Changing a nanobody against a universal stress protein

The target is a universal stress protein from the Burkholderia cepacia complex: MNIGTSPVQAVRAPQRVLIAVDGSEIALDALRTGLTFSRADTEFRAIYVVDPPPMLGDFVLGGALEEALIGEGNHVLQGATAILEGTARHAQSQLIHADRTGADVSHLIVRDALEWNADMIVMGTHGRRGVTGWLVGSVAGRVARITKTPVLLVHASRA

The starting nanobody, numbered sequentially along its chain, is: QVQLVESGGGSVQAGGSLRLSCVASGDTSGIILMGWFRQAPGKEREGVAALNVRFGKPYYADSVKGRFTVSLDNAKNTVYLQMNSLKPEDTALYYCAAFARVGFGLSSREIEAYWGQGTQVTVSA

Predicted structure:
């Protein structure tokens, strides 16, 4: 075969993969799927977005939920990087904090991918009840619509 | 689905103590925060105390700080509220609440709140 320097594999294999995680099994499946598309020198960046729901703001101890989400995010990111480093991949992580600017979770993921020069975004989808009328959660669907970066979406196993 | 069962309510004279318990059962793996709310007749429900499940950090309303202590037994999925130096204004229906991440999404906005049935605390003057 006359594929010269094998540019298909070198060009198409991602070098910088952003993985959005939330501690779910589907996020772990997405991480593992991203590994199957990577090389040994692929760099990984795991992110967790903290965006507490405003409708629970009637809880007078309102900082408690946000701080709990931060702690969960740090724990999840530690697990994600441990998996990646266990496979000898270069890994970093970042907790992304939704601030008062009003940027939604999807915009924050896409912005982080752009700023880091990710050449692939890997994320799980949010399974709804049943299989009809859903394939992609609102965050994953919006990311896929607004980014120019290739997106790999991983669905939940059938429940 | 998380089920919460409170116990420990009752009647006590001002200055007395009570200890509330709340056992969480069902799919508890997503719980990140547990706590206590209360509602007196004619008043809005208010947060009393909460505890970060993973790290154990407590939070208190100003009205109970120094008098109430929240704690967690992780092995039993049980949160406790030790109420000391009780006042008549502490009289209320006390609810256990748990806040859990649910579903398989990437958004922190997918938090469900689970509530117990409530246990009455009555403090007489």
């Amino acid at each position: 075969m006359n594929i010269g320097t094998s540019p298909v594999q070198a060009v198409r294999a991602p070098q910088r993969v952003l993985i959005a995680v939330d501690g779910s099994e589907i996020a772990l499946d997405a991480l593992r799927t991203g590994l199957t598309f990577s090389r040994a020198d692929t760099e990984f960046r795991a992110i967790y977005v903290v965006d507490p729901p405003p409708m629970l703001g009637d809880f007078v101890l309102g900082g408690a939920l946000e701080e709990a989400l931060i702690g969960e995010g740090n724990h999840v990111l530690q697990g994600a990087t441990a998996i990646l480093e266990g496979t000898a991949r270069h890994a970093q992580s970042q907790l992304i904090h939704a601030d008062r600017t009003g940027a939604d979770v999807s915009h924050l993921i896409v912005r982080d991918a752009l700023e880091w020069n990710a050449d692939m975004i890997v994320m799980g989808t949010h399974g709804r009840r049943g299989v009809t009328g859903w394939l992609v959660g609102s965050v994953a669907g919006r990311v896929a619509r607004i980014t120019k970066t290739p997106v790999l979406l991983v669905h939940a196993s059938r429940a | 689905q998380v089920q919460l069962v409170e116990s420990g309510g009752g009647s006590v004279q001002a200055g007395g103590s009570l200890r509330l318990s709340c056992v969480a059962s069902g799919d508890t793996s997503g719980i990140i925060l547990m706590g206590w709310f209360r509602q007196a007749p004619g008043k809005e429900r208010e947060g009393v105390a909460a505890l970060n499940v993973r790290f154990g950090k407590p939070y208190y309303a100003d009205s109970v700080k120094g008098r109430f202590t929240v704690s967690l037994d992780n092995a039993k999925n049980t949160v406790y509220l030790q109420m000391n130096s009780l006042k008549p204004e502490d009289t209320a229906l006390y609810y256990c609440a748990a806040f859990a991440r649910v579903g398989f999404g990437l958004s922190s906005r997918e938090i469900e709140a689970y509530w117990g049935q409530g246990t009455q605390v009555t403090v007489s003057a």

All structures here are predicted, and every effect on binding is computed from them rather than measured.

Candidate 1. Changing the binder's Asn52 to Ile in CDR2 and Ser108 to Asp in CDR3 is predicted to be helpful. Asn52 rests against target Ala68, while Ile52 also reaches Glu67, so a nonpolar side chain may cover this helix better. Asp108 has no stable partner here, though neither change is tested alone. This candidate becomes the parent, the best design so far and the basis for further changes.

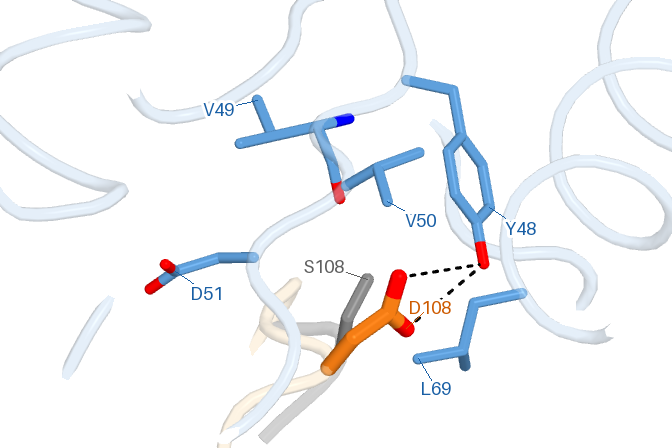
Ser108 to Asp, with the old side chain gray, the new one orange, and target residues including Tyr48, Asp51 and Leu69 blue. Here and below, any dashes link polar atoms that lie close in one sampled model; the description keeps to bonds found in a majority of the models.

Candidate 2. Leu33 to Phe in CDR1, Tyr59 to Ile in CDR2 and Ser107 to Glu in CDR3 are together predicted to be very harmful. Phe33 still meets target Ala64 and Leu65, and Glu107 stays peripheral. Ile59, shorter than tyrosine and lacking its hydroxyl, loses target Leu61 and the hydrogen bond to Glu67, a plausible cost. The parent stays.

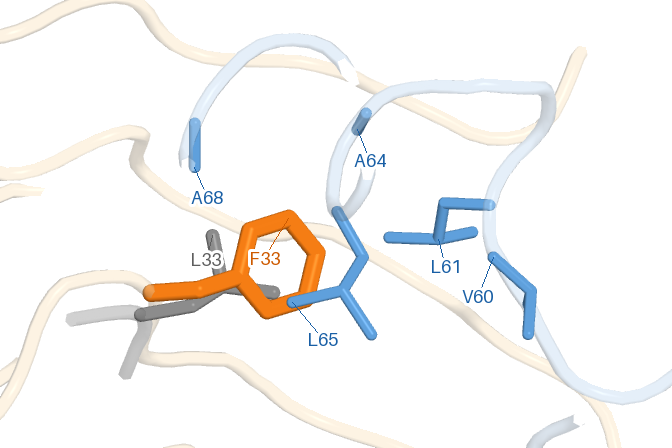
Leu33 to Phe, beside target Val60, Leu61, Ala64, Leu65 and Ala68.

Candidate 3. Within CDR3, the combination of Gly103 to Pro, Leu106 to Phe and Ile111 to Val is predicted to be helpful. Where glycine only grazes the target, Pro103 lies against its Asp22, Gly23 and Ser24, and may stiffen the binder's loop. Phe106 keeps target Ala20, Asp22 and Met123 and adds Val21 and Val139, suggesting that the ring fills a largely nonpolar site better. Val111 trades target Leu56 for Leu69. All three changes carry forward.

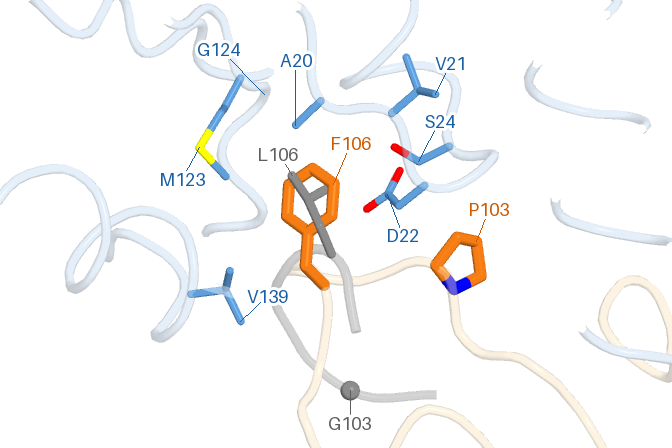
Leu106 to Phe and Gly103 to Pro, among target Ala20, Val21, Asp22, Ser24, Met123 and Val139.

Candidate 4. Gly30 to Ser in CDR1 joins Phe104 to Arg and Glu112 to Leu in CDR3, and the set is predicted to be helpful. Positions 30 and 112 have no lasting contact before or after, and Arg104 only brushes target His126, on which Phe104 rests. Binder Asp108 gains a hydrogen bond to target Tyr48, but the changed residues' own contacts do not explain the result. This is the new parent.

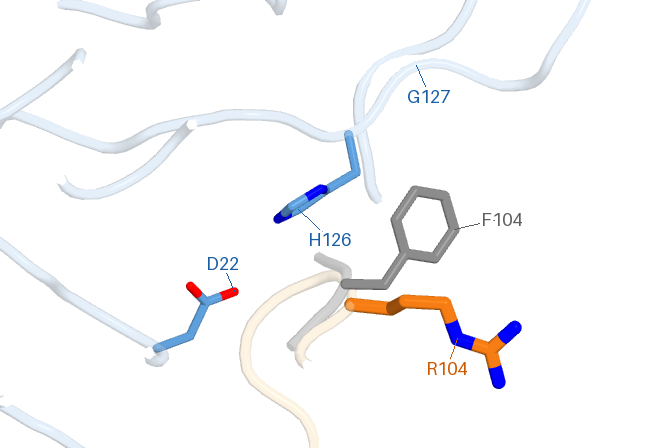
Phe104 to Arg, near target Asp22, His126 and Gly127.

Candidate 5. Pairing Leu33 to Ile in CDR1 with Lys57 to Glu in CDR2 is predicted to be severely harmful. The complex cannot be modelled reliably, so the new contacts are unknown. In the parent, which is kept, Lys57 forms a salt bridge with target Glu67, and reversing its charge could turn attraction into repulsion.

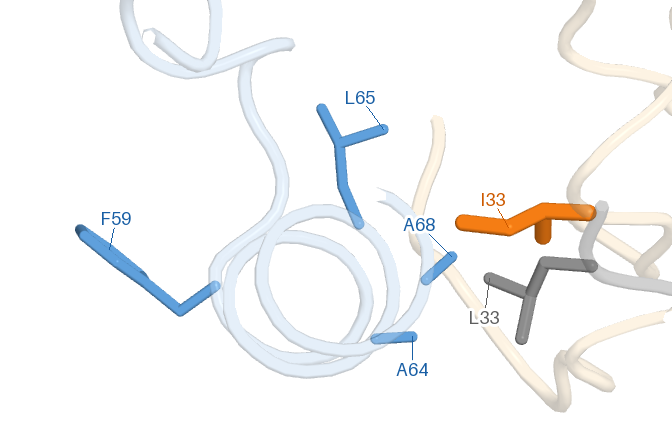
Leu33 to Ile, with target Phe59, Ala64, Leu65 and Ala68.

Candidate 6. Two neighbouring CDR1 changes, Ile32 to Leu and Leu33 to Ile, are predicted to be very harmful and are dropped. Leu32 keeps target Leu69 but loses Ala68 and Glu72. Although Ile33 adds contacts, the binder shifts and its Arg54 loses a salt bridge to target Glu72. Leucine and isoleucine are isomers, so side-chain shape seems to matter here.

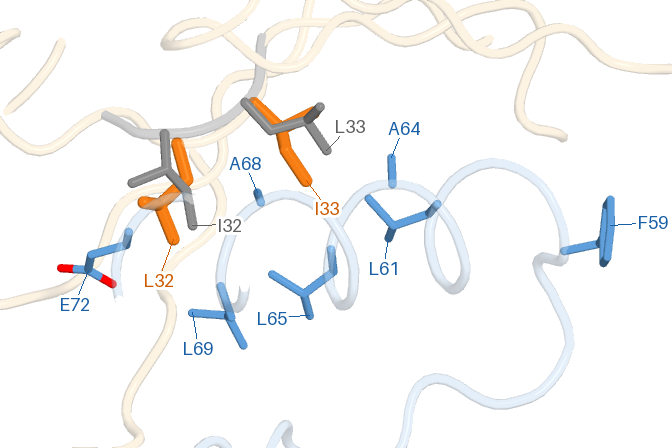
Ile32 to Leu and Leu33 to Ile, along target Ala64, Leu65, Ala68, Leu69 and Glu72.

Candidate 7. The prediction for Phe55 to Leu in CDR2 with Phe99 to Leu in CDR3 is strongly harmful. Phe55 lies over target Gly71, whose lack of a side chain leaves room for a ring, whereas Leu55 only skims Glu67. Leu99 gains nonpolar contacts, but the binder moves, separating its Ile32 from target Ala68 and its Leu33 from target Leu65. Neither change is kept.

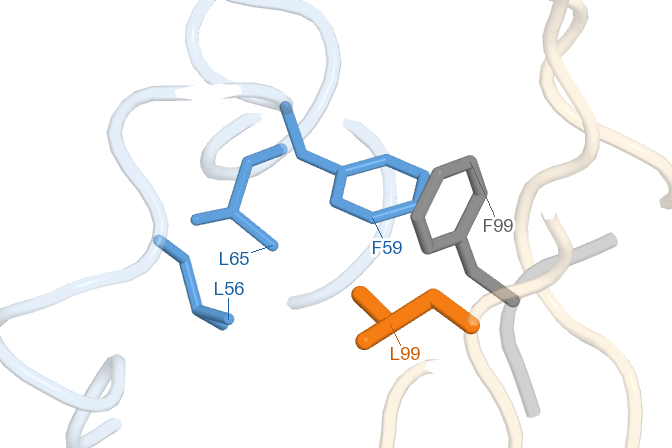
Phe99 to Leu, beside target Leu56, Phe59 and Leu65.

Candidate 8. Ile32 to Glu, Ala50 to Trp and Asp108 to His, one in each CDR, are predicted to be highly harmful. No dependable placement emerges, and the parent stands. Glu32 might put charge against target Ala68 and Leu69, Trp50 might crowd target Leu61, and His108 might forfeit aspartate's hydrogen bonds to target Tyr48 and the Asp51 backbone.

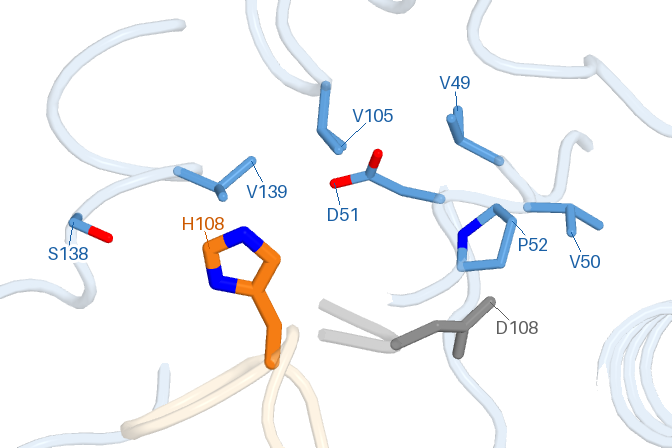
Asp108 to His, laid onto the parent's pose, near target Val49, Val50, Asp51 and Pro52.

Candidate 9. Leu33 to Ile, now with Arg54 to Ser in CDR2, is predicted to be very harmful, and both are discarded. The binder's position is too uncertain to assign contacts. Small, neutral serine cannot reproduce arginine's salt bridge to target Glu72 and may not reach His75, though Ile33 could also contribute.

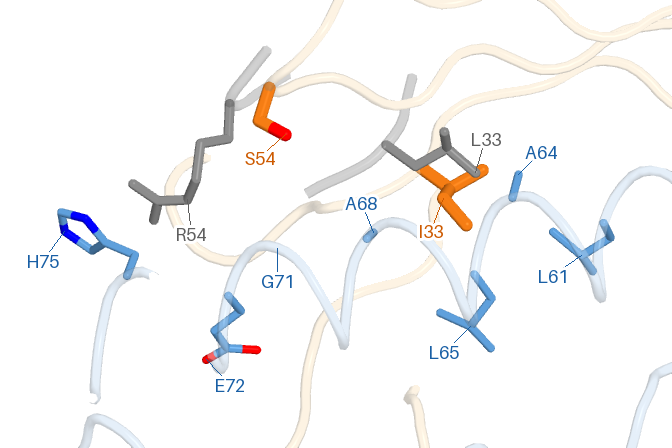
Leu33 to Ile and Arg54 to Ser, with target Ala64, Leu65, Glu72 and His75.

Candidate 10. Combining Arg54 to Glu in CDR2 with Phe99 to Tyr in CDR3 is predicted to be severely harmful. Glu54 loses the salt bridge to target Glu72, which probably repels it, and the hydrogen bond to His75. Tyr99 sits more firmly against target Leu65, but binder Asp108 loses its hydrogen bonds. The parent is unchanged.

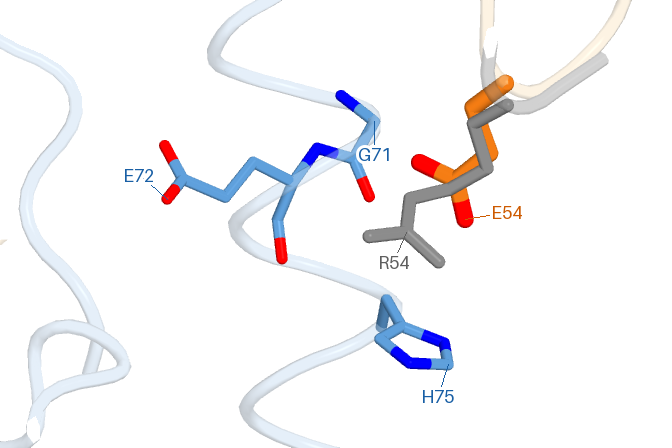
Arg54 to Glu, beside target Gly71, Glu72 and His75.

Candidate 11. In CDR3, Arg104 to Tyr and Arg109 to Tyr are predicted to be harmful, so the parent remains. Tyr104 settles against target His126. Tyr109 hydrogen-bonds to the backbone of target Asp51 but gives up arginine's salt bridge to that residue. The binder also shifts, loosening its hold on target Tyr48, and these losses seem to outweigh the gains.

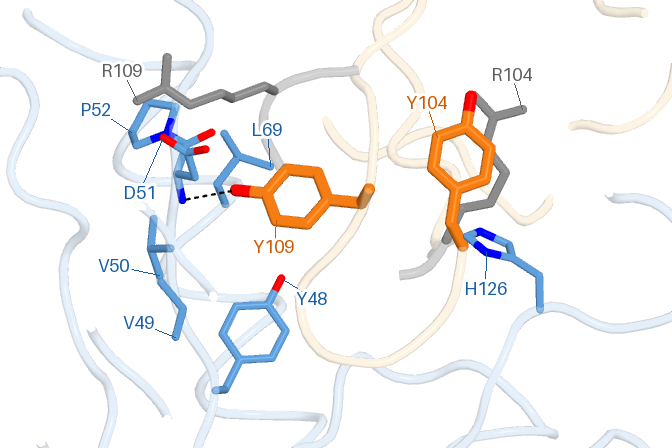
Arg104 to Tyr and Arg109 to Tyr, with the parent laid onto the new pose, near target Tyr48, Asp51, Leu69 and His126.

Candidate 12. Leu33 to Ile in CDR1, with Arg104 to Gln and Gly105 to Ser in CDR3, is predicted to be very harmful and is set aside. There is no trustworthy structure to explain why. Every candidate with Ile33 fares badly, hinting that its branching fits poorly near target Ala64 and Leu65, but other changes always accompany it.

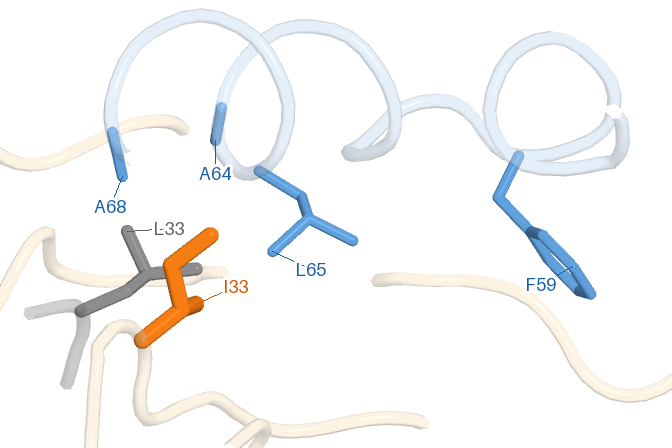
Leu33 to Ile, near target Phe59, Ala64, Leu65 and Ala68.

Candidate 13. The CDR2 pair Arg54 to Lys and Phe55 to Tyr is predicted to be strongly harmful. Lys54 remains positive yet loses the bonds to target Glu72 and His75, suggesting that arginine's reach and broad guanidinium group matter. Tyr55 makes only glancing contact with target Gly71. Neither change carries forward.

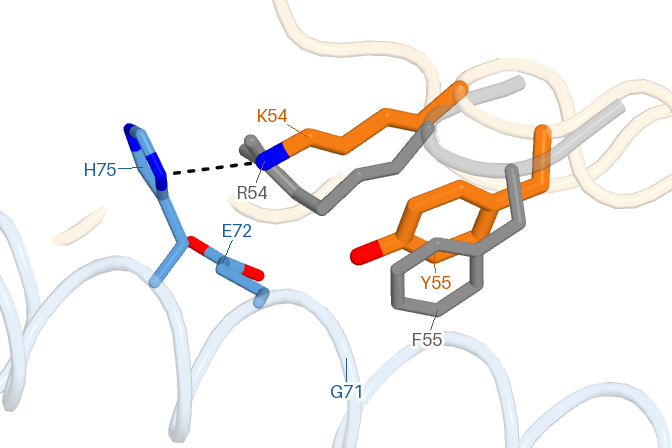
Arg54 to Lys and Phe55 to Tyr, with target Gly71, Glu72 and His75.

Candidate 14. Pro103 to Tyr, Arg104 to Phe and Asp108 to Gly, all in CDR3, are predicted to be harmful. Phe104 picks up target Val21, but Tyr103 loses target Gly23 and Ser24, and Gly108 has no side chain to bond with target Tyr48 or Asp51. The binder shifts, perhaps because removing proline and adding glycine loosens the loop. The parent is retained.

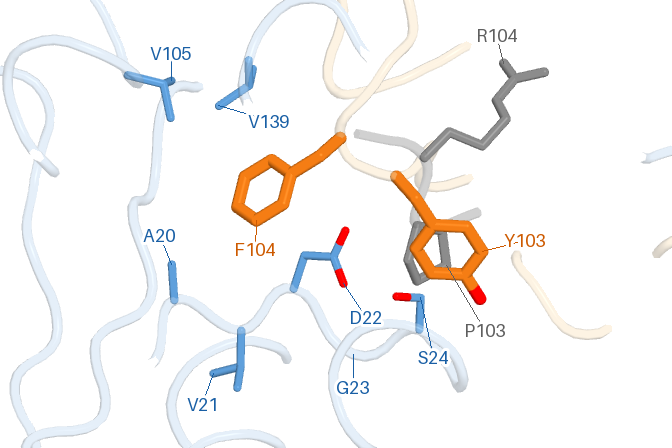
Pro103 to Tyr and Arg104 to Phe, near target Val21, Asp22, Gly23 and Ser24.

Candidate 15. Together, Leu33 to Phe in CDR1 and Tyr59 to Phe in CDR2 are predicted to be very harmful, leaving the parent in place. Phe33 meets the same target residues as leucine, but its bulk may disturb binder Ile32, which loses target Ala68. Phe59 touches target Glu67 without the hydrogen bond. As in candidate 2, the effects of these positions cannot be separated.

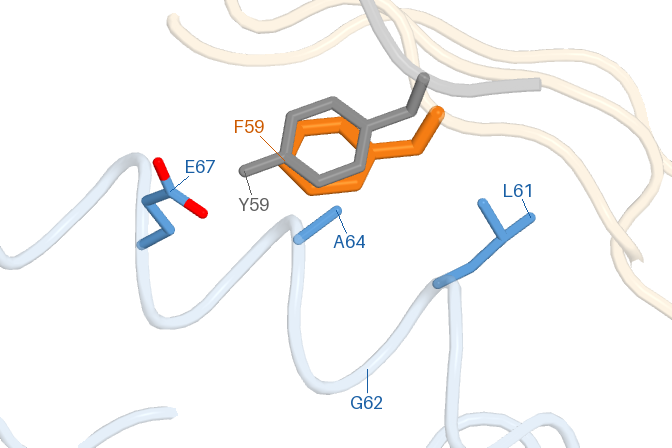
Tyr59 to Phe, beside target Leu61, Gly62, Ala64 and Glu67.

Candidate 16. Changing Ile32 to Pro in CDR1 and Asp108 to Asn in CDR3 is predicted to be highly harmful. Pro32 keeps isoleucine's partners, though it may strain the loop. Asn108 holds no steady contact, and binder Pro103 loses target Asp22 and Gly23, so aspartate's carboxylate may help position CDR3. Both changes are dropped.

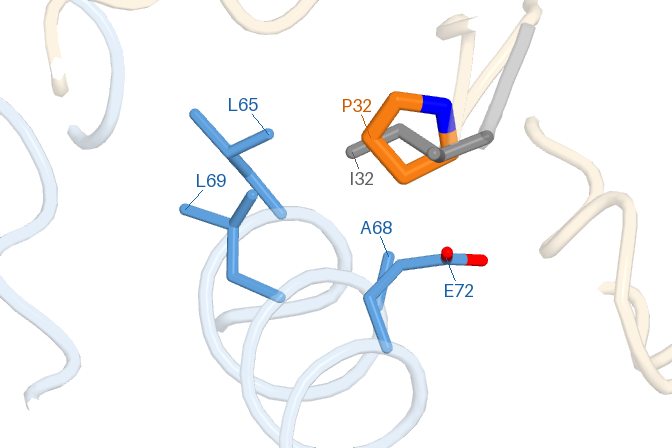
Ile32 to Pro, with target Leu65, Ala68, Leu69 and Glu72.

Candidate 17. Arg54 to Lys and Lys57 to Ser in CDR2, plus Arg109 to Lys in CDR3, are predicted to be severely harmful. The respective salt bridges to target Glu72, Glu67 and Asp51 all vanish, although Lys54 still hydrogen-bonds to target His75. Positive charge alone again seems insufficient to replace arginine, and the parent stays.

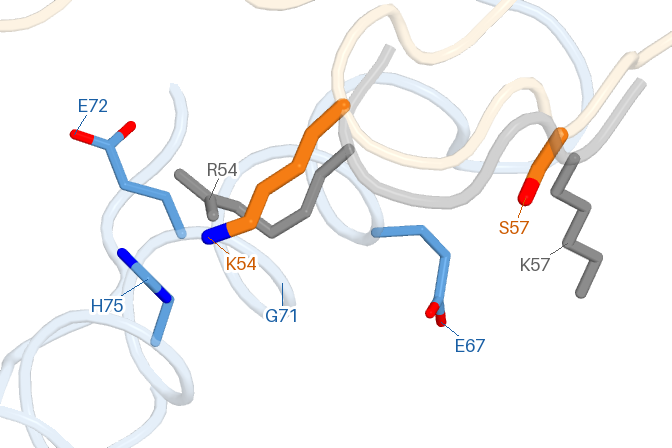
Arg54 to Lys and Lys57 to Ser, along target Glu67, Gly71, Glu72 and His75.

The best design overall is candidate 4, which includes the changes from candidates 1 and 3 and is predicted to bind far better than the start: QVQLVESGGGSVQAGGSLRLSCVASGDTSSIILMGWFRQAPGKEREGVAALIVRFGKPYYADSVKGRFTVSLDNAKNTVYLQMNSLKPEDTALYYCAAFARVPRGFSDREVLAYWGQGTQVTVSA

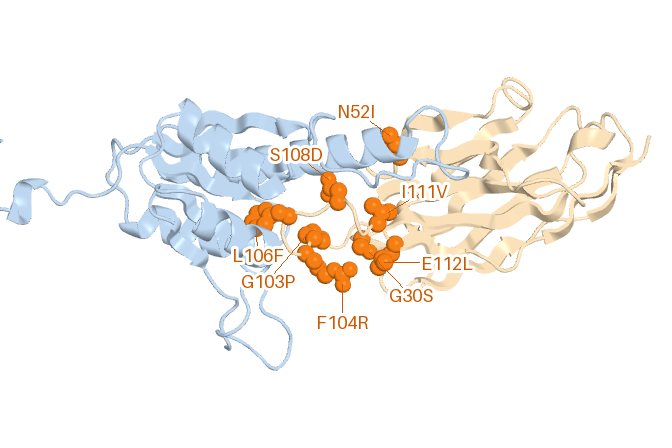
The whole final complex, with the target pale blue, the binder pale orange, and side chains that differ from the start as orange spheres.

Along the target's helix, the predictions favor closely fitted nonpolar side chains flanked by positive charges. Binder Ile32, Leu33 and Ile52 cover the face formed by target Ala64, Leu65, Ala68 and Leu69, and binder Phe55 lays a ring over target Gly71. Target Glu72 and His75 appear to want arginine at binder position 54, while target Glu67 pairs with binder Lys57 and the Tyr59 hydroxyl.

In CDR3, they favor proline at 103 against the target's Asp22 loop, an aromatic ring at 106 near target Val21 and Val139, and a compact nonpolar residue at 111. Binder Arg101 and Asp108 supply hydrogen bonds to target Tyr48, and binder Arg109 pairs with target Asp51.

The predictions argue against reshaping positions 32 and 33, removing or reversing the salt-bridging charges, substituting lysine at 54 or 109, and giving up the hydrogen bonds at 59 or 108. Because every candidate combines changes, each of these preferences is an inference about that position.